Target, inosose dehydratase (possibly a single domain of it): MARPPVALQLYSLREDCPKDFPGVLKKVAKMGYAGVEFAGYHGYAAADLRRILDDLGLKVAGTHLGIEALLGDALAKTLDFNVELGNRYLIIPGLPPDYTCSLDAWERTAGVFNRLADLLAPHGMFTGYHNHHTEFQMIAGRRPIEVFLENTGSRVCFQPDNGNAMHGGGDVVPYIERFAGRSRTVHLKEFAKANPKALIGEGDTDWPRVFKACETVGGTEWYIVEQESYPAAPLESVEICLKNLRRLGRG

Starting binder, a nanobody (VHH): EVQLQESGGGLVQAGGSLRLSCAASGRTSSNADYGWFRQAPGKEREFVAEIGSIGGRTYYADSVKGRFTISRDNAKNTVYLQMNSLKPEDTAVYYCAALDRGKGLKIYWGQGTQVTVSS

Modelled complex:
């Protein structure tokens, strides 16, 4: 059974990255991460980033970007950048309020994602949605994540973040299983009610259960660590996350 | 550089089966992802199926799930699409695609093979 490699969402290092982006990437590679997911490019062109990553042996697991980057005239530029970067996954980590303010809005949003998926498919690329806690909180008796996934096709990715889901009183595993093959990349973020700064393996998450869903039916190609609260410096924290994952047999 | 050659298309009655083949030549890449796309007259090219290099994971468009099966034979550098329970709506030119995951993202397309499903 092949297990997905482990990448780092660079938002985890958002205070370090602007200071020395290539230096941060070098440290991430030295820790043993197999790849990265971008959250902005800190002024670097795609060709330069591609060269830096290739020199470091890092792969691209995806990018987080605002939906505006996929709309209208912006789409062509985003496609060109990500072709050069070698990236398949164009993930939206949040939406303006008019996309999300009601169940009807979520249905229209699902339509937008379906159209984007059709536009991206000939380029070998995917768009998709990364949940926060709010997508697991009820609107008119329904969870928004359920409405979104029911109304989108198989080429719209679900990037589950169970730490965010647990914060919202939810659970990603039933959705990974029900919408099989759509969780091509997955965020690994710990949740602990008693410790908001808990690192992976140190909290309330049933990691074996999450891994089983991803590895059996999720279609997962990348595990992606994201840490946003820190018991130590961010660099040390994400290194510990990887060490903890290795003790769990991933990484 | 990867070159892709599709074969196995043709005319088939509704409810019938066809097996498409895609032979890859040039650069040998056991870690390439392969896919099938199709384009009906007057429509955009649409995704049909994908087989990944890691773990041999397969993915299908909703319209073909349960009827089509993608597979690969790495020794022959060949990808297959087994198409069962064919419908007139499956009529299209079928294209093989190779997604090179080496240095960046490069997609290679075959020239296509016609599949016609008569009612």
């Amino acid at each position: 059974m092949a297990r997905p490699p482990v990448a780092l969402q660079l938002y985890s290092l958002r205070e370090d990255c602007p200071k020395d982006f290539p230096g941060v990437l070098k440290k991430v590679a030295k820790m043993g991460y197999a790849g990265v997911e971008f959250a902005g490019y800190h002024g670097y062109a795609a060709a330069d980033l591609r060269r830096i990553l290739d020199d470091l042996g890092l792969k691209v697991a995806g990018t987080h970007l605002g939906i505006e980057a996929l709309l209208g005239d912006a789409l062509a530029k985003t496609l060109d950048f990500n072709v050069e970067l070698g990236n398949r996954y164009l993930i939206i980590p949040g939406l303006p309020p008019d996309y999300t303010c009601s169940l009807d809005a979520w249905e229209r949003t699902a339509g937008v994602f379906n159209r984007l998926a059709d536009l991206l498919a000939p380029h070998g690329m995917f768009t998709g949605y990364h949940n926060h806690h709010t997508e697991f909180q009820m609107i008119a008796g329904r969870r928004p994540i359920e409405v979104f996934l029911e109304n989108t096709g198989s080429r719209v990715c679900f990037q589950p973040d169970n730490g965010n889901a647990m914060h919202g009183g939810g659970d990603v595993v039933p959705y990974i299983e029900r919408f099989a093959g759509r969780s091509r990349t997955v965020h690994l973020k710990e949740f602990a009610k008693a410790n908001p700064k808990a690192l992976i393996g140190e909290g309330d998450t049933d990691w074996p259960r999450v891994f089983k869903a991803c590895e059996t039916v999720g279609g997962t190609e990348w595990y992606i660590v994201e840490q946003e609260s820190y018991p130590a410096a961010p660099l040390e924290s994400v290194e510990i996350c990887l060490k903890n994952l290795r003790r769990l047999g991933r990484g | 550089e990867v070159q892709l050659q599709e074969s196995g298309g043709g005319l088939v009655q509704a409810g019938g089966s066809l097996r498409l083949s895609c032979a890859a030549s040039g650069r040998t890449s056991s870690n390439a992802d392969y896919g099938w796309f199709r384009q009906a007259p007057g429509k955009e090219r649409e995704f049909v199926a994908e087989i990944g290099s890691i773990g041999g994971r397969t993915y299908y468009a909703d319209s073909v799930k349960g009827r089509f099966t993608i597979s690969r034979d790495n020794a022959k550098n060949t990808v297959y699409l087994q198409m069962n329970s064919l419908k007139p709506e499956d009529t299209a030119v079928y294209y093989c695609a190779a997604l090179d995951r080496g240095k960046g993202l490069k997609i290679y397309w075959g020239q296509g093979t016609q599949v016609t499903v008569s009612s």

The site spanned target loops around Arg88, Met125, Arg155, Arg184 and Glu221, along with the helical stretch Ala121 to His123. The nanobody met it with all three CDR loops and part of its framework. Residues are numbered sequentially along each chain, not by an antibody scheme. Nothing was measured at the bench: every structure was computed, and every effect was judged from the predicted interface.

## Candidate 1

Asp33Ser ranked far worse than the starting sequence. In CDR1, Asp33 had formed a salt bridge with target Arg88, while also lying near the like-charged Glu221. With neutral serine, no reliable binding pose emerged, suggesting that the bridge mattered more than any repulsion.

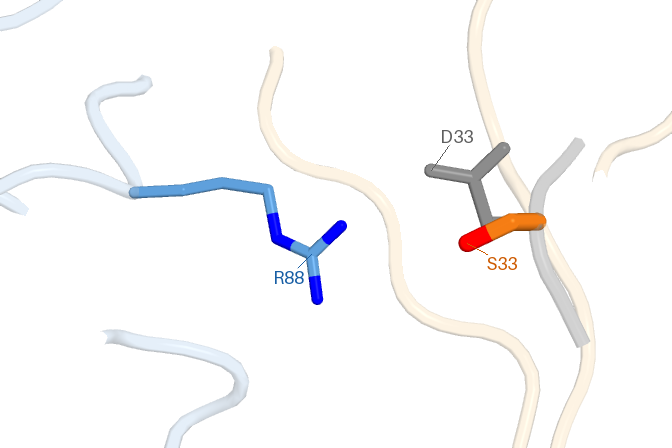
Asp33Ser overlaid on the parent pose beside target Arg88, with the old side chain gray, the new one orange and target residues blue. Dashes in these pictures mark polar contacts in a single prediction; only those that persist from model to model count as bonds in the text.

## Candidate 2

Predicted binding was improved by Gly102Ser, which was carried forward into the parent sequence, the best design so far. Neither residue at this CDR3 position touched the target consistently, so the contacts did not explain the gain.

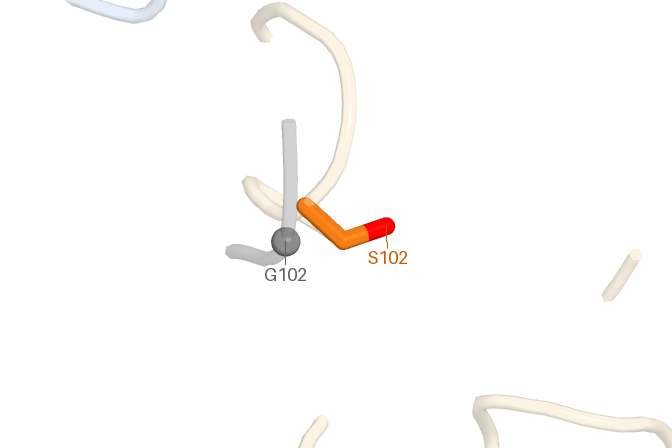
Gly102Ser, with no target residue near enough to be drawn.

## Candidate 3

Ile107Gly was predicted to diminish binding sharply. Ile107, in CDR3, had only grazed target Pro122 and Gly124, yet the complex could not be modelled with confidence without it. The side chain may have supported the loop's shape, which flexible glycine would do poorly.

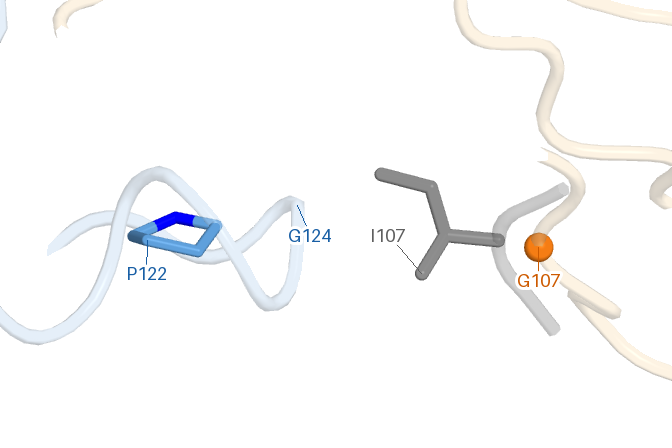
Ile107Gly overlaid on the parent pose near target Pro122 and Gly124.

## Candidate 4

With Leu105Phe, predicted affinity fell steeply. Leu105, in CDR3, had nestled against target Val83, Gly86, Arg88 and Met125, and formed a backbone-to-backbone hydrogen bond with Val83. Phenylalanine gave no dependable pose. It is also hydrophobic, but its rigid ring was probably a poor fit.

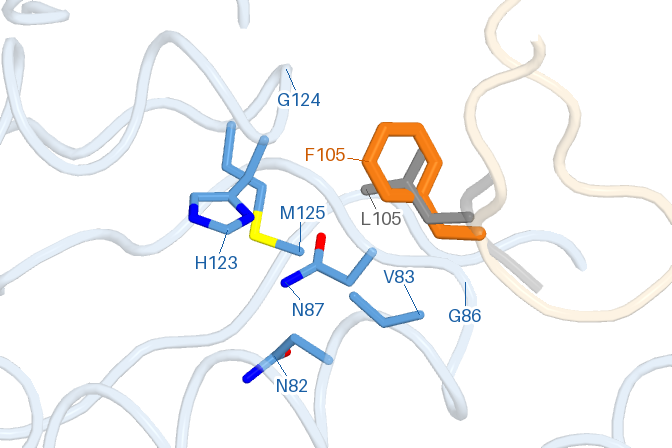
Leu105Phe among target residues including Val83, Gly86 and Met125.

## Candidate 5

Asp33Tyr ranked far below the parent sequence. The aspartate's salt bridge to target Arg88 was removed, and the binder's placement became uncertain. A small and a large neutral residue had now fared alike here, pointing to the negative charge as the important feature.

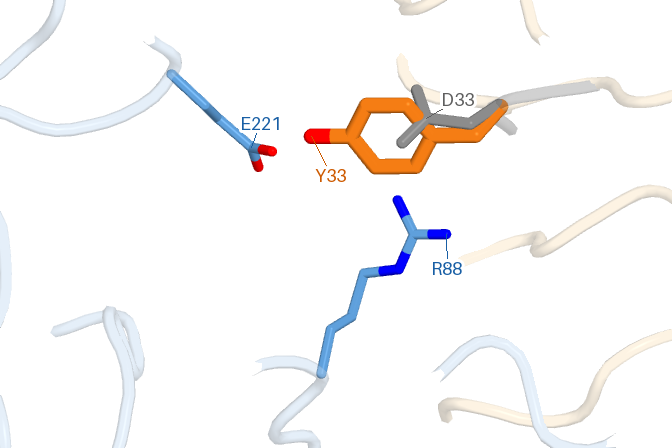
Asp33Tyr overlaid on the parent pose beside target Arg88 and Glu221.

## Candidate 6

Together, Gly55Val, Leu99Ile and Ile107Val were predicted to boost binding, and all three were carried forward. In CDR2, Gly55 had made no lasting contact, whereas valine rested against target Ala2 and Glu221. In CDR3, Ile99 kept leucine's contact with target Arg88, and Val107 lay against His123, where isoleucine had only brushed Pro122 and Gly124.

Elsewhere, binder Ile54 reached target Pro5. Binder Arg57 traded its packing against target Thr220 for contact with Glu215, including a hydrogen bond to that residue's backbone. The wider CDR2 footprint plausibly helped, but no single substitution could be credited.

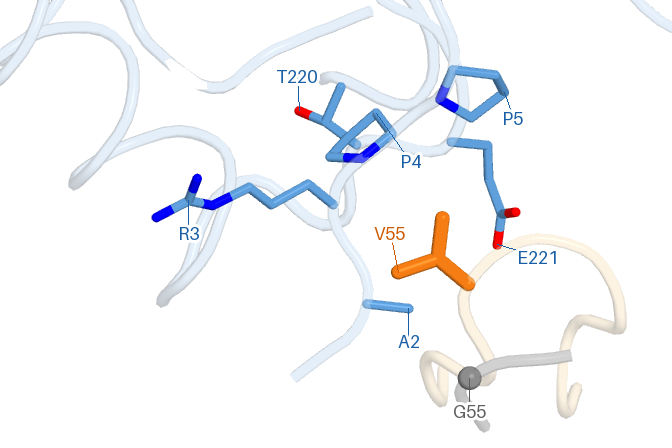
Gly55Val, with the old binder overlaid on the new pose, near target Ala2, Pro5 and Glu221.

## Candidate 7

Combining Asn31Asp, Ala32Asp and Val55Ile greatly reduced predicted binding. Neither CDR1 position had held a stable contact before; afterward, Asp31 just reached target Lys59 and Asp32 still made none. Ile55 lay along target Ala2, Arg3 and Pro4, giving up valine's contact with Glu221. The added charges or the bulkier residue at 55 might have been responsible, but their effects could not be separated.

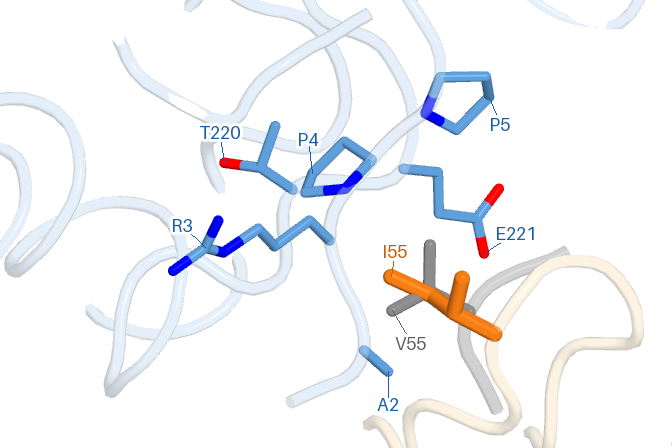
Val55Ile beside target Ala2, Arg3, Pro4 and Glu221.

## Candidate 8

The set of Asp33Trp, Arg101Asp and Leu105Phe ranked far worse and yielded no trustworthy pose. It removed the salt bridge from Asp33 to target Arg88, replaced the leucine lying against Val83 and Met125, and reversed the charge of Arg101, a CDR3 residue pressed against the like-charged Arg88. Leu105Phe alone had already been very damaging, as had other replacements of Asp33, so the effect of Asp101 remained unknown.

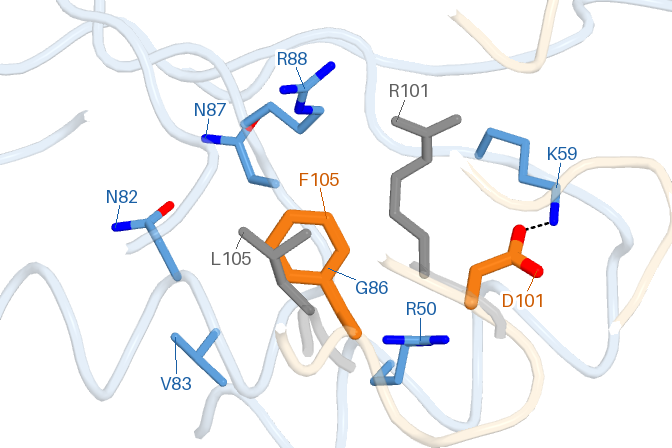
Leu105Phe and Arg101Asp near target Val83, Gly86 and Arg88.

## Candidate 9

Predicted affinity fell with Tyr59Ser. In CDR2, Tyr59 had lain against target Arg184, Gly219 and Glu221, hydrogen bonding to Glu221 and the Gly219 backbone. Serine offered only a hydrogen bond to Arg184.

The surrounding interface shifted too. Binder Ile54 and Arg57 lost their contacts with target Pro5 and Glu215, respectively, and Arg57 came near the like-charged Arg88. New contacts from binder Phe37 to target Pro122, and a salt bridge from binder Glu50 to target Arg155, did not compensate. Tyrosine's ring and reach both appeared useful.

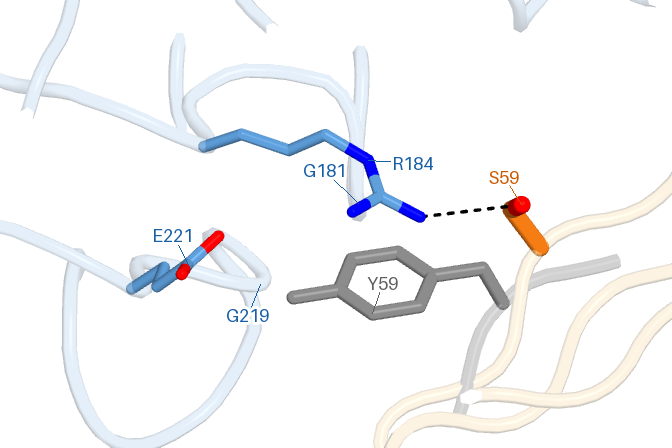
Tyr59Ser among target Gly181, Arg184, Gly219 and Glu221.

## Candidate 10

Arg101Tyr ranked worse than the parent sequence. Tyrosine kept the contact with target Arg88 while removing the pairing of positive charges, and binder Tyr59 gained contact with target Gly181. These changes looked favorable and did not account for the decline.

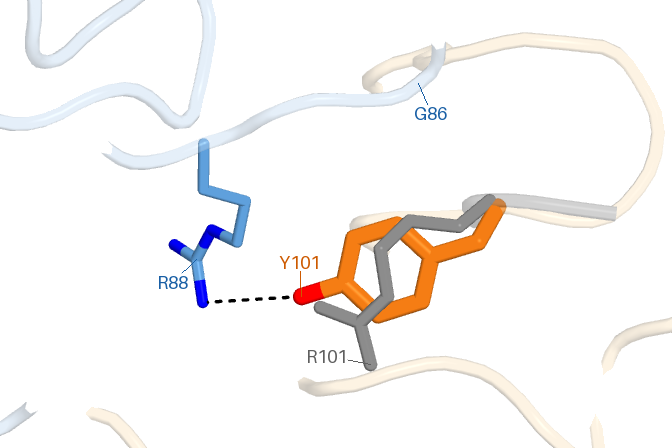
Arg101Tyr beside target Gly86 and Arg88.

## Candidate 11

Arg101Leu improved predicted binding and joined the parent sequence. Leucine removed the like-charge pairing and sat against both target Gly86 and Arg88, although binder Ile54 lost contact with Pro5, and Leu105 with Arg88. Tyrosine had also removed the charge, so neutrality was not enough; the smaller aliphatic side chain presumably fitted better.

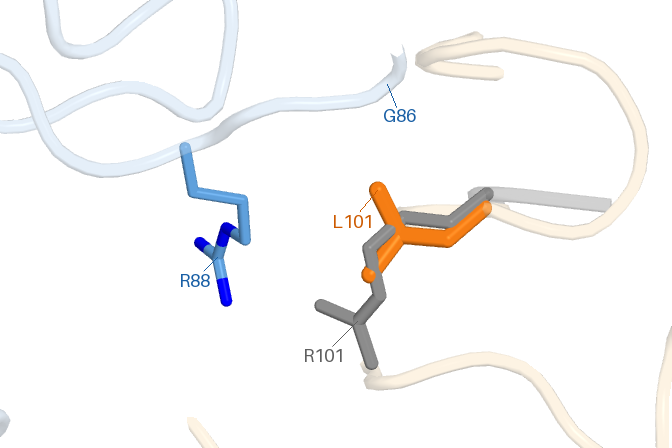
Arg101Leu beside target Gly86 and Arg88.

## Candidate 12

Leu105Tyr was predicted to weaken binding severely. Leucine had contacted target Val83, Gly86 and Met125 and kept its backbone hydrogen bond with Val83, while tyrosine produced no convincing pose. As with phenylalanine, the likely problem was an aromatic ring in a space suited to leucine.

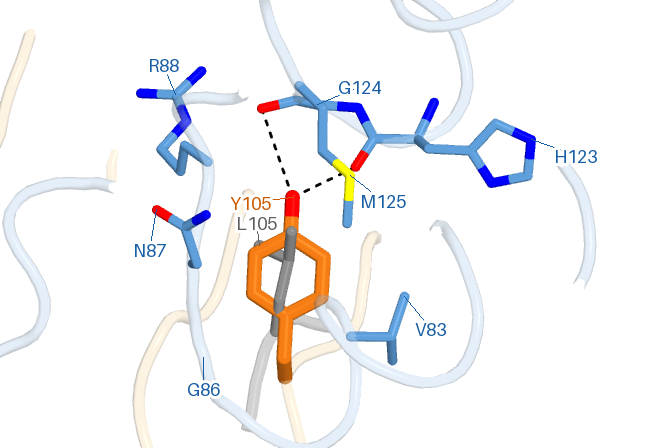
Leu105Tyr among target residues including Val83, Gly86 and Met125.

## Candidate 13

Predicted binding was reduced by Gly104Pro. In CDR3, Gly104 had lightly touched target Arg50, Val83, Glu84 and Gly86. Proline settled against Val83, but binder Leu101 and Leu105 both lost contact with Gly86. Its constrained backbone may have pulled the loop out of its preferred shape.

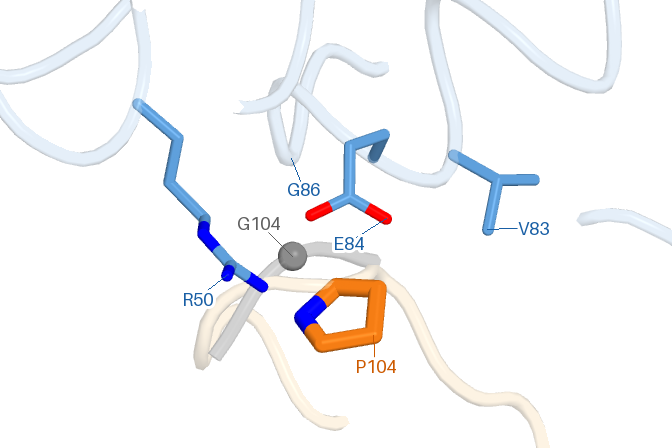
Gly104Pro near target Arg50, Val83, Glu84 and Gly86.

## Candidate 14

Predicted affinity rose with Gly52Thr, and the substitution was kept. In CDR2, glycine had scarcely reached target Glu221, whereas threonine packed against it and formed a hydrogen bond. Binder Val55 also gained a backbone-to-backbone hydrogen bond with target Ala2, and Leu105 regained contact with Arg88. A short hydroxyl-bearing side chain seemed well matched to the acidic Glu221.

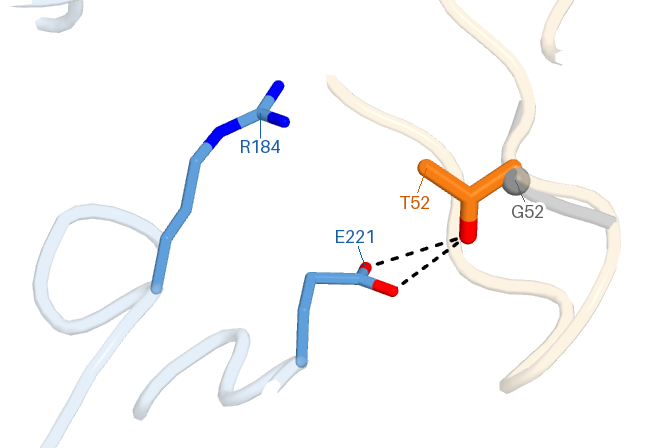
Gly52Thr beside target Arg184 and Glu221.

## The resulting design

Candidate 14 was the best overall: EVQLQESGGGLVQAGGSLRLSCAASGRTSSNADYGWFRQAPGKEREFVAEITSIVGRTYYADSVKGRFTISRDNAKNTVYLQMNSLKPEDTAVYYCAAIDLSKGLKVYWGQGTQVTVSS

It carried Gly52Thr, Gly55Val, Leu99Ile, Arg101Leu, Gly102Ser and Ile107Val. It ranked far better than the starting binder, and its interface was predicted with confidence.

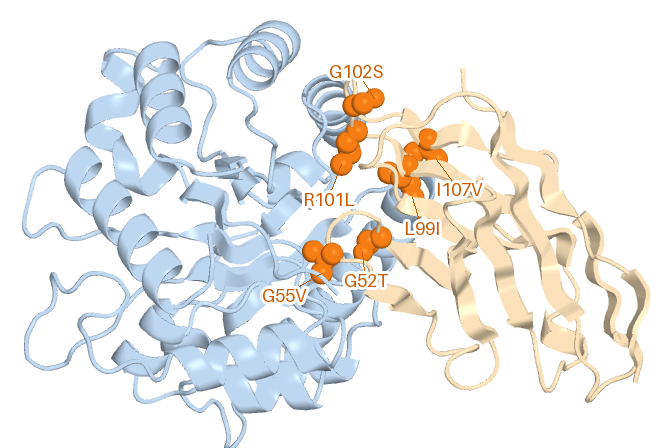
The whole final complex, with the target pale blue, the binder pale orange and side chains that differ from the start as orange spheres.

## What this target wants from a binder

The predictions favored an acidic residue at binder position 33 to pair with target Arg88. Binder Glu50 also bridged Arg88 and Arg184, though it was never varied. Around target Glu221, they favored hydrogen bond donors that also pack closely: threonine at 52 and tyrosine at 59. Nearby, Val55 contacted the target's N-terminus and Arg57 bonded to the backbone of Glu215 and Thr220.

In CDR3, the models preferred aliphatic side chains, with leucine at 101 against target Gly86 and Arg88, and leucine at 105 against Val83, Arg88 and Met125. Ile99 and Val107 fitted this pattern but, like Val55, were introduced only as a group. Serine was favored over glycine at 102 for reasons the contacts left open. The untested framework residues Phe37, Phe47 and Trp109 supplied further packing against target Ala121, Pro122 and Arg155.

The predictions argued against neutralizing Asp33, shortening Tyr59 to serine, placing aromatic rings at 101 or 105, stiffening position 104 with proline, or stripping position 107 to glycine.